# Tuning a nanobody against a molybdopterin synthase sulfur carrier subunit

The site posed a problem of mixed chemistry. On the molybdopterin synthase sulfur carrier subunit from Actinomyces, aromatic and aliphatic side chains lay beside charged groups, polar loops and a glycine-rich tail. A binder had to cover the greasy patches while accommodating charges and backbone groups that would otherwise interact with water.

Target sequence: MIALTLRYFAGAAEAAGRQEERLEVPAGTAVAALREQLAGRSTQMATTISICSLLVNSRSVPADSLQPLSEGDAVDILPPFAGG

Starting nanobody (VHH): EVQLLESGGGLVQPGGSLRLSCAASGRSVNFILMAWFRQAPGKERELVSEIYIGGYIYYADSVKGRFTISRDNSKNTLYLQMNSLKPEDTAVYYCNAKSLRGGRLYEYWGQGTLVTVSS

Predicted structure:
Amino acid sequence: MIALTLRYFAGAAEAAGRQEERLEVPAGTAVAALREQLAGRSTQMATTISICSLLVNSRSVPADSLQPLSEGDAVDILPPFAGG
Amino acid sequence: EVQLLESGGGLVQPGGSLRLSCAASGRSVNFILMAWFRQAPGKERELVSEIYIGGYIYYADSVKGRFTISRDNSKNTLYLQMNSLKPEDTAVYYCNAKSLRGGRLYEYWGQGTLVTVSS
Repeated sequence: MIALTLRYFAGAAEAAGRQEERLEVPAGTAVAALREQLAGRSTQMATTISICSLLVNSRSVPADSLQPLSEGDAVDILPPFAGG
Repeated sequence: EVQLLESGGGLVQPGGSLRLSCAASGRSVNFILMAWFRQAPGKERELVSEIYIGGYIYYADSVKGRFTISRDNSKNTLYLQMNSLKPEDTAVYYCNAKSLRGGRLYEYWGQGTLVTVSS
């Protein structure tokens, strides 16, 4: 198992019920698998995750990335934003 | 580079009000998110409120209905109006901002301003 810190922003935090959480996942888990795990929590999470960007250690990662996450990674879940 | 400077903290009696300001200076940056955090002695820093570039606003349950976050885009300034203050609101309040550029999330913190609610 590896430990991740997930941070949820704006409406993503509302869907998750938390602004931040520590989550343990099997070693070798990729961003795509993490997205599926989070989406499986509820219908609201599934809907929200489908439109969110995920950043690993503050950098964008493709939604279908197969590169594994590492111990201590920070994952940011950002909903889309309107131009300002 | 980018600097955030909080002001407006001080000593106030329970039930009183304070207005915090956070001015951004330095390099011109579009923030997608600005927020207020607070940290009481011996406790972890906690999110108080945030305002997102699209207008979404979040308040922690402990401050909902008493605090109002706002942003003046013309002055690039973040505010927190704190009403009906309680002793448990005593903390150092930090301004936080995030920008997204080139697929990277940049985060900025102020130095904090102390709010003490005590009789």

All structures and effects described here came from computer prediction, and none was confirmed by experiment. Residues were numbered sequentially along each chain, without an antibody numbering scheme. Each trial mutated the incumbent, the best nanobody up to that point, and was compared with it.

## 1. Tyrosine 56 to arginine and tyrosine 58 to leucine

Both mutations fell in CDR2, the nanobody's second binding loop. Tyr56 lay against the target's Ala10 and hydrogen-bonded to its Glu14, while Tyr58 rested on the target's Gln19.

Together, the mutations were expected to reduce affinity, and they were discarded. The variant had no reliable modelled binding mode. Arginine could in principle have paired with Glu14, but losing two aromatic surfaces may have outweighed any such attraction. Neither mutation could be blamed individually.

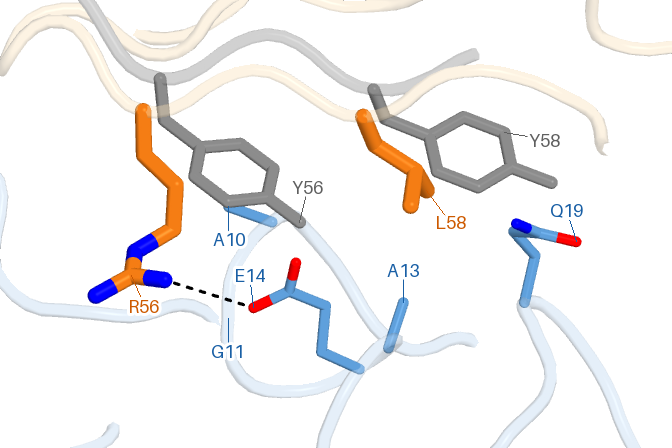
Tyrosine 56 to arginine and tyrosine 58 to leucine near the target's Ala10, Glu14 and Gln19, with old side chains gray, new ones orange and target residues blue. In every panel, a dashed line is a polar contact in that particular model; the text follows the consensus of the predictions, so the two can differ.

## 2. Glycine 103 to histidine

In CDR3, the nanobody's Gly103 used its backbone to hydrogen-bond with the target's Ser60, including a main-chain pairing. The mutation put an imidazole ring at this position.

Predicted affinity fell, so glycine stayed. The complex could not be modelled with confidence. A ring might have crowded the close approach that backbone hydrogen bonds require.

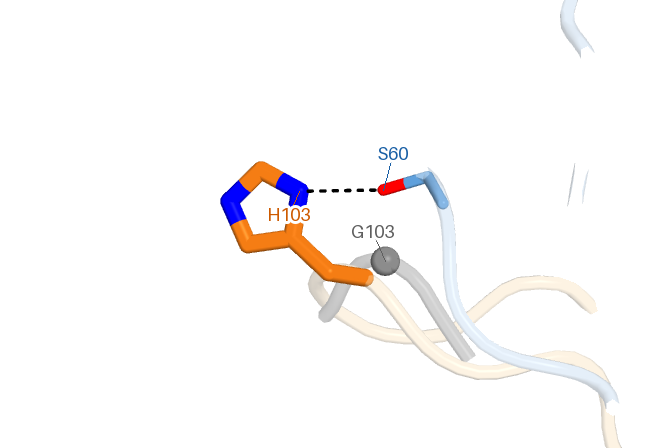
Glycine 103 to histidine beside the target's Ser60.

## 3. Glycine 103 to alanine

Alanine added only a methyl group to the same glycine, the backbone partner of the target's Ser60.

This too was expected to reduce affinity and was dropped. No dependable pose emerged. Since small and large side chains both fared poorly, the loop may have needed a backbone conformation that glycine adopts most easily, or had no room for a side chain at all.

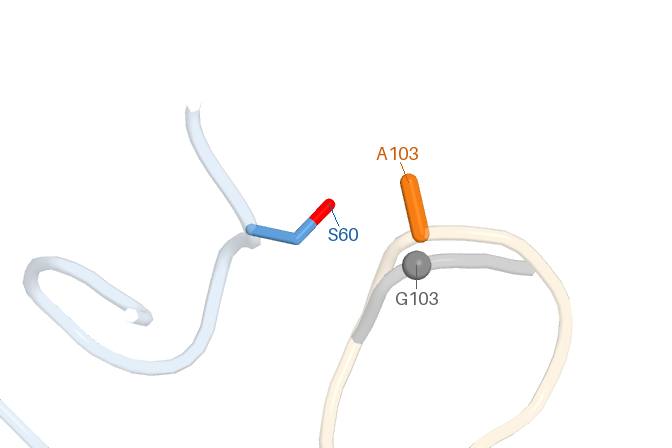
Glycine 103 to alanine next to the target's Ser60.

## 4. Tyrosine 56 to asparagine

The nanobody's Tyr56, which touched the target's Ala10 and hydrogen-bonded to its Glu14, became a shorter polar residue.

Weaker binding was predicted, and the incumbent stood. The variant's placement on the target was uncertain. Asparagine can donate hydrogen bonds, but it probably lacked the reach and flat surface that tyrosine brought to this spot.

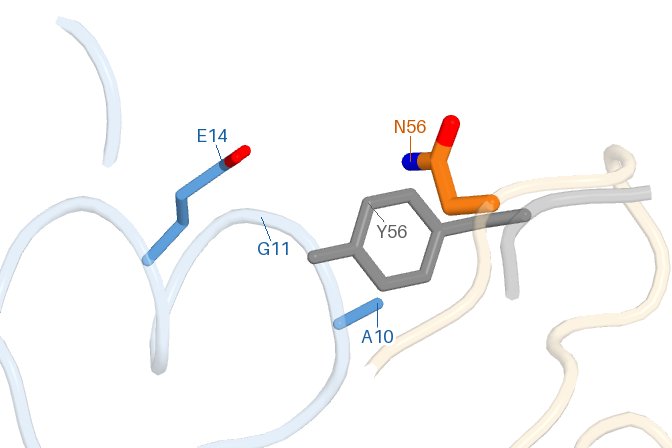
Tyrosine 56 to asparagine with the target's Ala10, Gly11 and Glu14.

## 5. Isoleucine 53 to serine

Ile53 in CDR2 contacted the target's tail at Phe81 and Gly84. Serine replaced its branched hydrocarbon with a small hydroxyl-bearing side chain.

The mutation was expected to lower affinity and was not kept. Modelling gave no trustworthy arrangement of the two proteins. Serine may have been too small to maintain contact with Phe81, without offering enough in return.

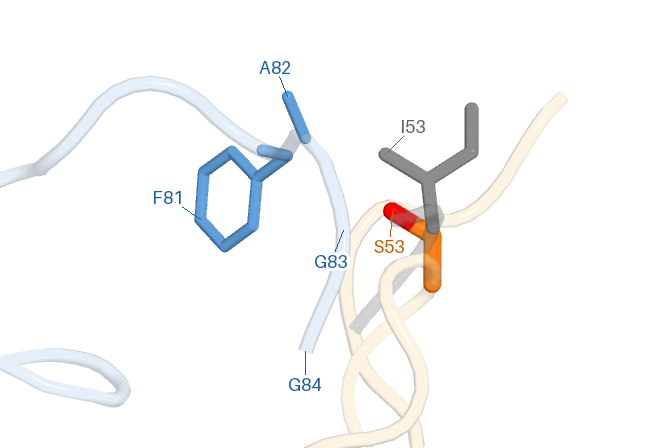
Isoleucine 53 to serine beside the target's tail, Phe81 to Gly84.

## 6. Tyrosine 52 to leucine and tyrosine 58 to histidine

The nanobody's Tyr52 touched both Ala10 and Phe81 of the target, bridging segments far apart in sequence. Its Tyr58 lay against the target's Gln19.

Expected affinity declined, and both tyrosines were retained. With no credible pose to inspect, a loss of aromatic coverage was only a plausible explanation, and this trial could not apportion it between the positions.

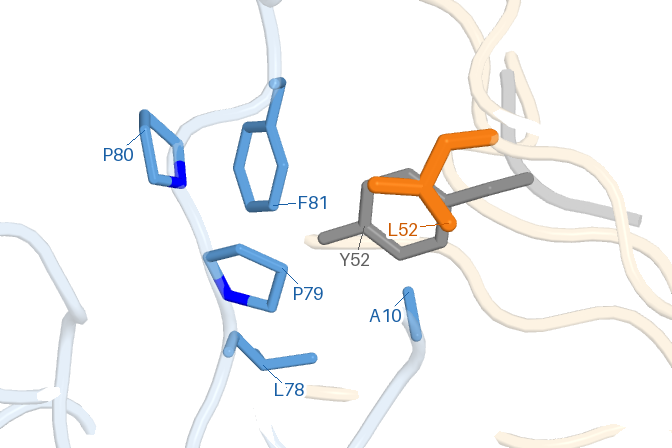
Tyrosine 52 to leucine with the target's Ala10 and Leu78 to Phe81.

## 7. Glutamate 107 to arginine

Glu107 in CDR3 had no consistent contact with the target. The mutation reversed its charge.

The reversal was expected to reduce affinity and was set aside. The variant found no well-defined position on the target. Direct contacts did not explain this, although an added positive charge may have been unwelcome near the target's Arg7.

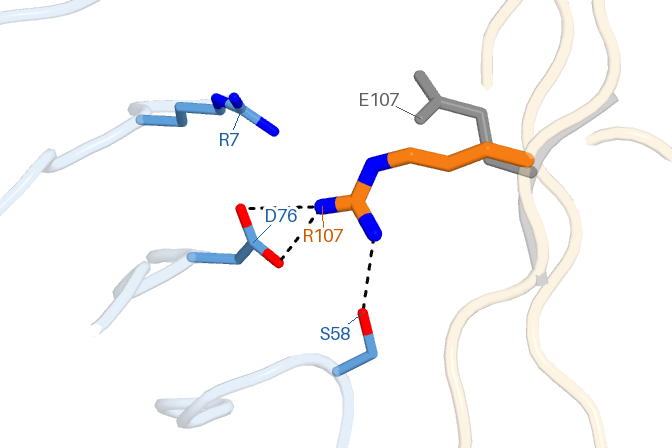
Glutamate 107 to arginine near the target's Arg7, Ser58 and Asp76.

## 8. Tyrosine 52 to leucine

Here leucine alone replaced Tyr52, the nanobody residue spanning the target's Ala10 and Phe81.

The prediction was for lower affinity, leaving the incumbent in place. Again the binding mode was unresolved. This mutation was therefore unfavorable even without the change at position 58. Leucine is hydrophobic, but it probably could not reproduce tyrosine's broad ring or its hydroxyl.

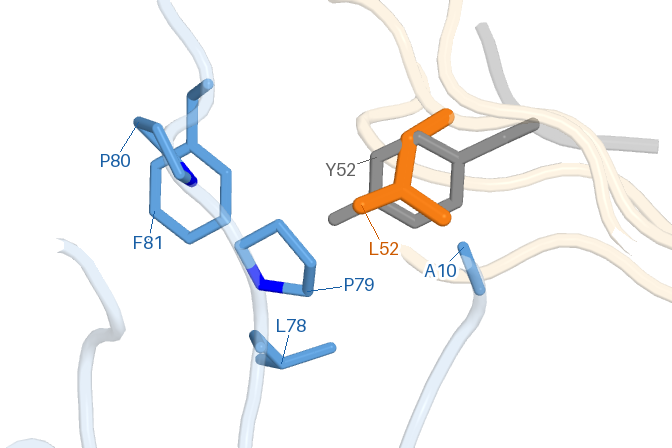
Tyrosine 52 to leucine among the target's Ala10, Leu78, Pro79, Pro80 and Phe81.

## 9. Tyrosine 58 to tryptophan and glycine 103 to arginine

This trial enlarged two nanobody residues: Tyr58, which touched the target's Gln19, and Gly103, which hydrogen-bonded to its Ser60.

The pair was expected to weaken binding and was rejected. No convincing complex was obtained. Given the histidine and alanine results, losing Gly103 could have been enough to explain this, so the effect of tryptophan remained unknown.

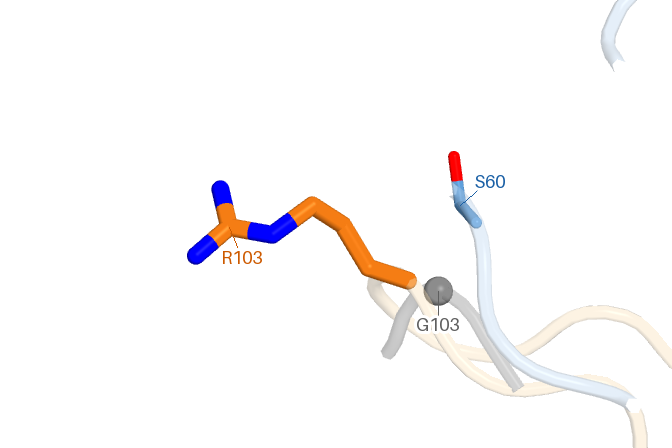
Glycine 103 to arginine beside the target's Ser60.

## 10. Isoleucine 53 to aspartate

A short acidic side chain replaced the nanobody's Ile53, which lay against the target's Phe81 and Gly84.

This mutation was expected to enhance affinity, and the variant became the incumbent. Asp53 kept the contact with Phe81 and touched the target's Ala82 instead of Gly84. Serine had fared poorly, so polarity alone was an unlikely explanation. Aspartate extends further, and its carboxylate may have suited the tail's exposed backbone amides.

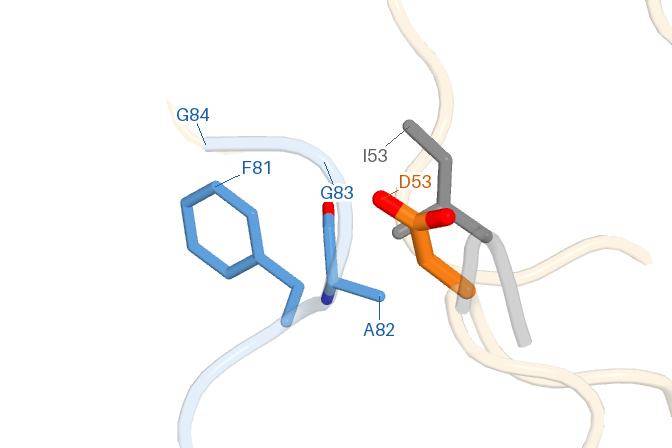
Isoleucine 53 to aspartate with the target's Phe81, Ala82, Gly83 and Gly84.

## 11. Leucine 100 to phenylalanine

With Asp53 in place, this trial exchanged the aliphatic Leu100 of CDR3 for an aromatic residue. The leucine had contacted the target's Phe81.

Predicted affinity rose, and phenylalanine was carried forward. Phe100 touched the target's Leu55 as well as Phe81, although the nanobody's Asp53 no longer rested against the target's Ala82. The larger ring probably joined the two hydrophobic side chains into a more continuous buried patch.

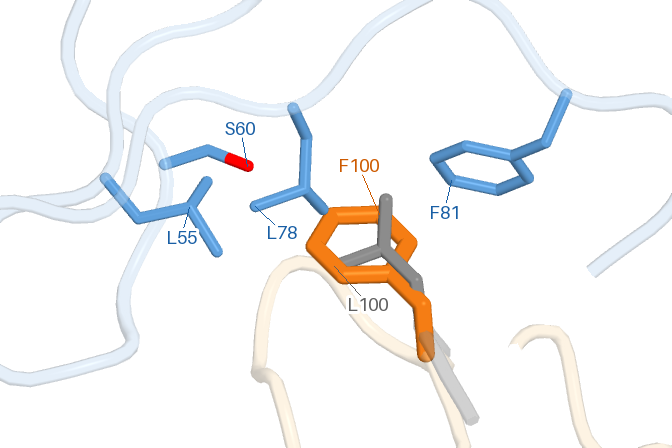
Leucine 100 to phenylalanine with the target's Leu55, Ser60, Leu78 and Phe81.

## 12. Leucine 33 to tyrosine

Leu33 in CDR1 sat against the target's Phe9. Tyrosine introduced a larger ring bearing a hydroxyl.

A large reduction in affinity was expected, so leucine remained. The variant could not be placed reliably. Aromatic rings often pair well, but leucine may already have filled the available space, leaving tyrosine to clash or bury an unpaired hydroxyl.

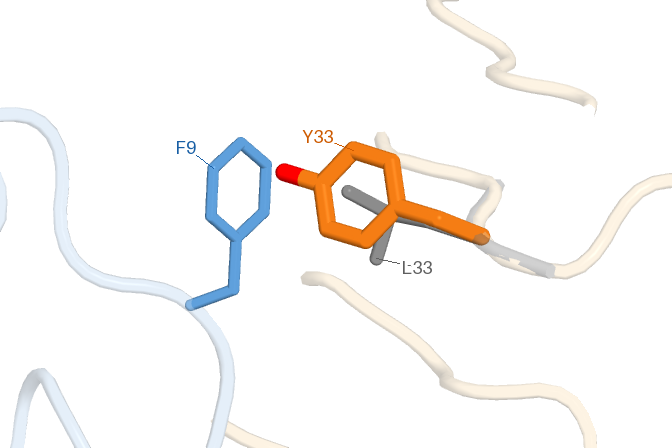
Leucine 33 to tyrosine beside the target's Phe9, with the variant laid onto the earlier design's pose.

## 13. Leucine 105 to phenylalanine

Leu105 in CDR3 contacted the target's Leu55 and Ser58, and its backbone hydrogen-bonded to that of Ser58. The mutation made it aromatic.

This was expected to reduce affinity sharply and was abandoned. No secure binding mode was found. The same exchange had helped at position 100, but here a rigid ring may have pushed the backbone away from its hydrogen-bonding partner.

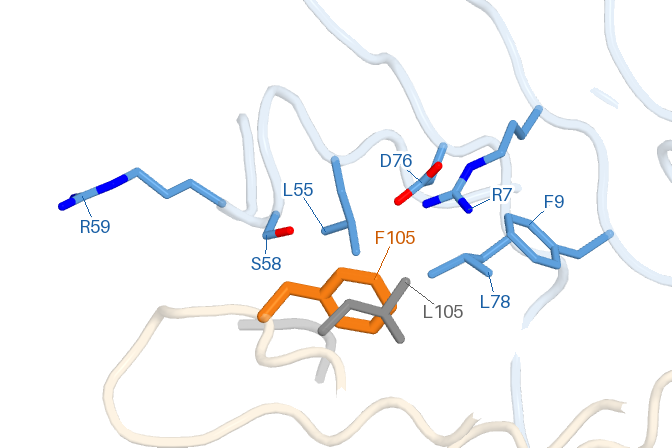
Leucine 105 to phenylalanine near the target's Leu55, Ser58, Asp76 and Leu78.

## 14. Lysine 98 to leucine and arginine 104 to tyrosine

Two positive CDR3 residues became neutral. Lys98 touched the target's Phe9 and lay near its Arg7, while Arg104 lay against the target's Arg59.

The combination was expected to enhance affinity greatly, and both mutations entered the incumbent. Leu98 kept the Phe9 contact, and Tyr104 lay along the target's Ser58 and Arg59. Elsewhere, the nanobody's Tyr52 gained contact with the target's Phe9, and its Leu105 with the target's Asp76 and Leu78.

Removing like-charge repulsion at both arginines probably let the surfaces settle closer together. Leucine also suits a phenyl ring, and tyrosine can stack against arginine. The share owed to each mutation was not isolated.

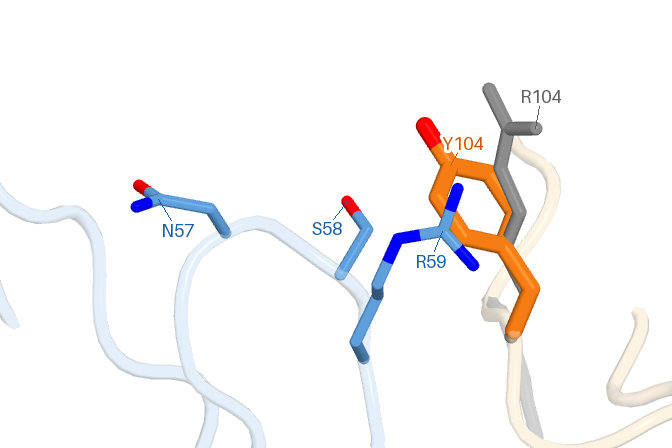
Arginine 104 to tyrosine with the target's Asn57, Ser58 and Arg59.

## 15. Tyrosine 56 to aspartate

In the new incumbent, Tyr56 covered the target's Ala10 and Gly11. The mutation substituted a small carboxylate.

Expected affinity dropped steeply, and tyrosine was kept. Asp56 made no lasting target contact. The nanobody's Leu47 lost the target's Gln19, and its Leu105 lost the target's Leu78. New contacts from the nanobody's Asn30 and Tyr58, to the target's Gly84 and Gln19 respectively, apparently did not compensate.

As with asparagine, losing the ring was the likely cost, perhaps compounded here by repulsion from the target's Glu14.

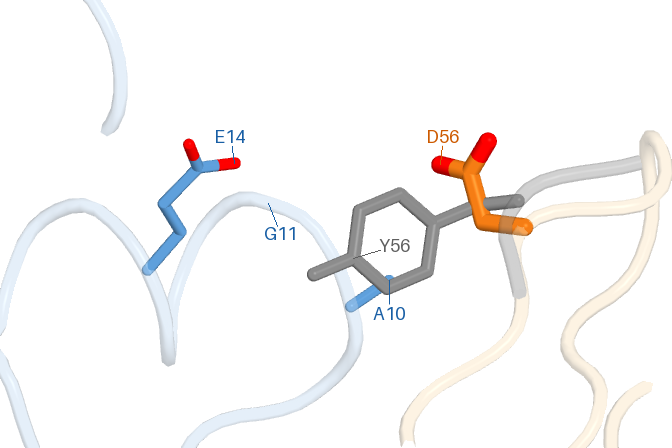
Tyrosine 56 to aspartate near the target's Ala10, Gly11 and Glu14.

## 16. Tyrosine 104 to aspartate

The nanobody's Tyr104 rested on the target's Ser58 and Arg59. Aspartate placed a negative charge beside that arginine.

Binding was predicted to be much weaker, and the incumbent was unchanged. Asp104 only grazed the target's Ser58, Arg59 and Ser60, and the nanobody's Tyr56 lost contact with the target's Gly11. Broad surface contact seemed to matter more here than opposite charge on a short side chain.

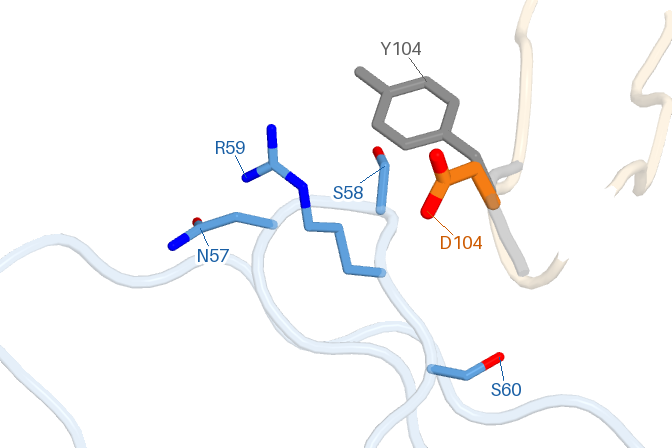
Tyrosine 104 to aspartate with the target's Asn57 to Ser60.

## The resulting design

The best design came from trial 14 and carried isoleucine 53 to aspartate, lysine 98 to leucine, leucine 100 to phenylalanine and arginine 104 to tyrosine. It was expected to have much higher affinity than the starting nanobody, and its interface was modelled with confidence.

Final sequence: EVQLLESGGGLVQPGGSLRLSCAASGRSVNFILMAWFRQAPGKERELVSEIYDGGYIYYADSVKGRFTISRDNSKNTLYLQMNSLKPEDTAVYYCNALSFRGGYLYEYWGQGTLVTVSS

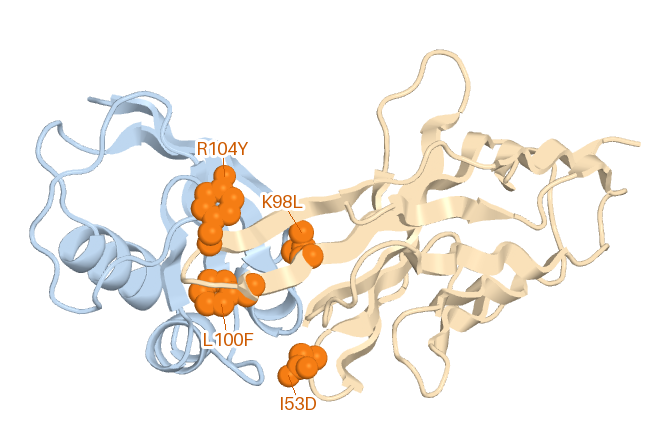
The whole final complex, with the target pale blue, the nanobody pale orange and side chains that differ from the start as orange spheres.

## What the predictions favored at this site

The predictions favored closely fitted hydrophobic coverage of the target's Phe9, Leu55, Leu78 and Phe81. On the nanobody, this meant leucines at 33, 98 and 105 and phenylalanine at 100, supported by Ile32. Tyrosines were preferred at 52 and 56, on either side of the contact with the target's Ala10, and at 104, against its Ser58 and Arg59.

Polar contacts completed the modelled interface. The nanobody's Gly103 and Leu105 paired with the target's backbone at Ser60 and Ser58. Its Glu50, Tyr52 and Asp53 hydrogen-bonded to the target's backbone at Ala10, Pro79 and Ala82 respectively, and its Glu107 formed a salt bridge with the target's Arg7.

The predictions argued against giving nanobody position 103 a side chain, putting aromatic bulk at 33 or 105, using serine at 53, or replacing the tyrosines at 52, 56 and 104 with smaller residues. They also disfavored positive charge facing the target's Arg7 and Arg59, though an opposite charge was no substitute for a side chain that fitted the surface.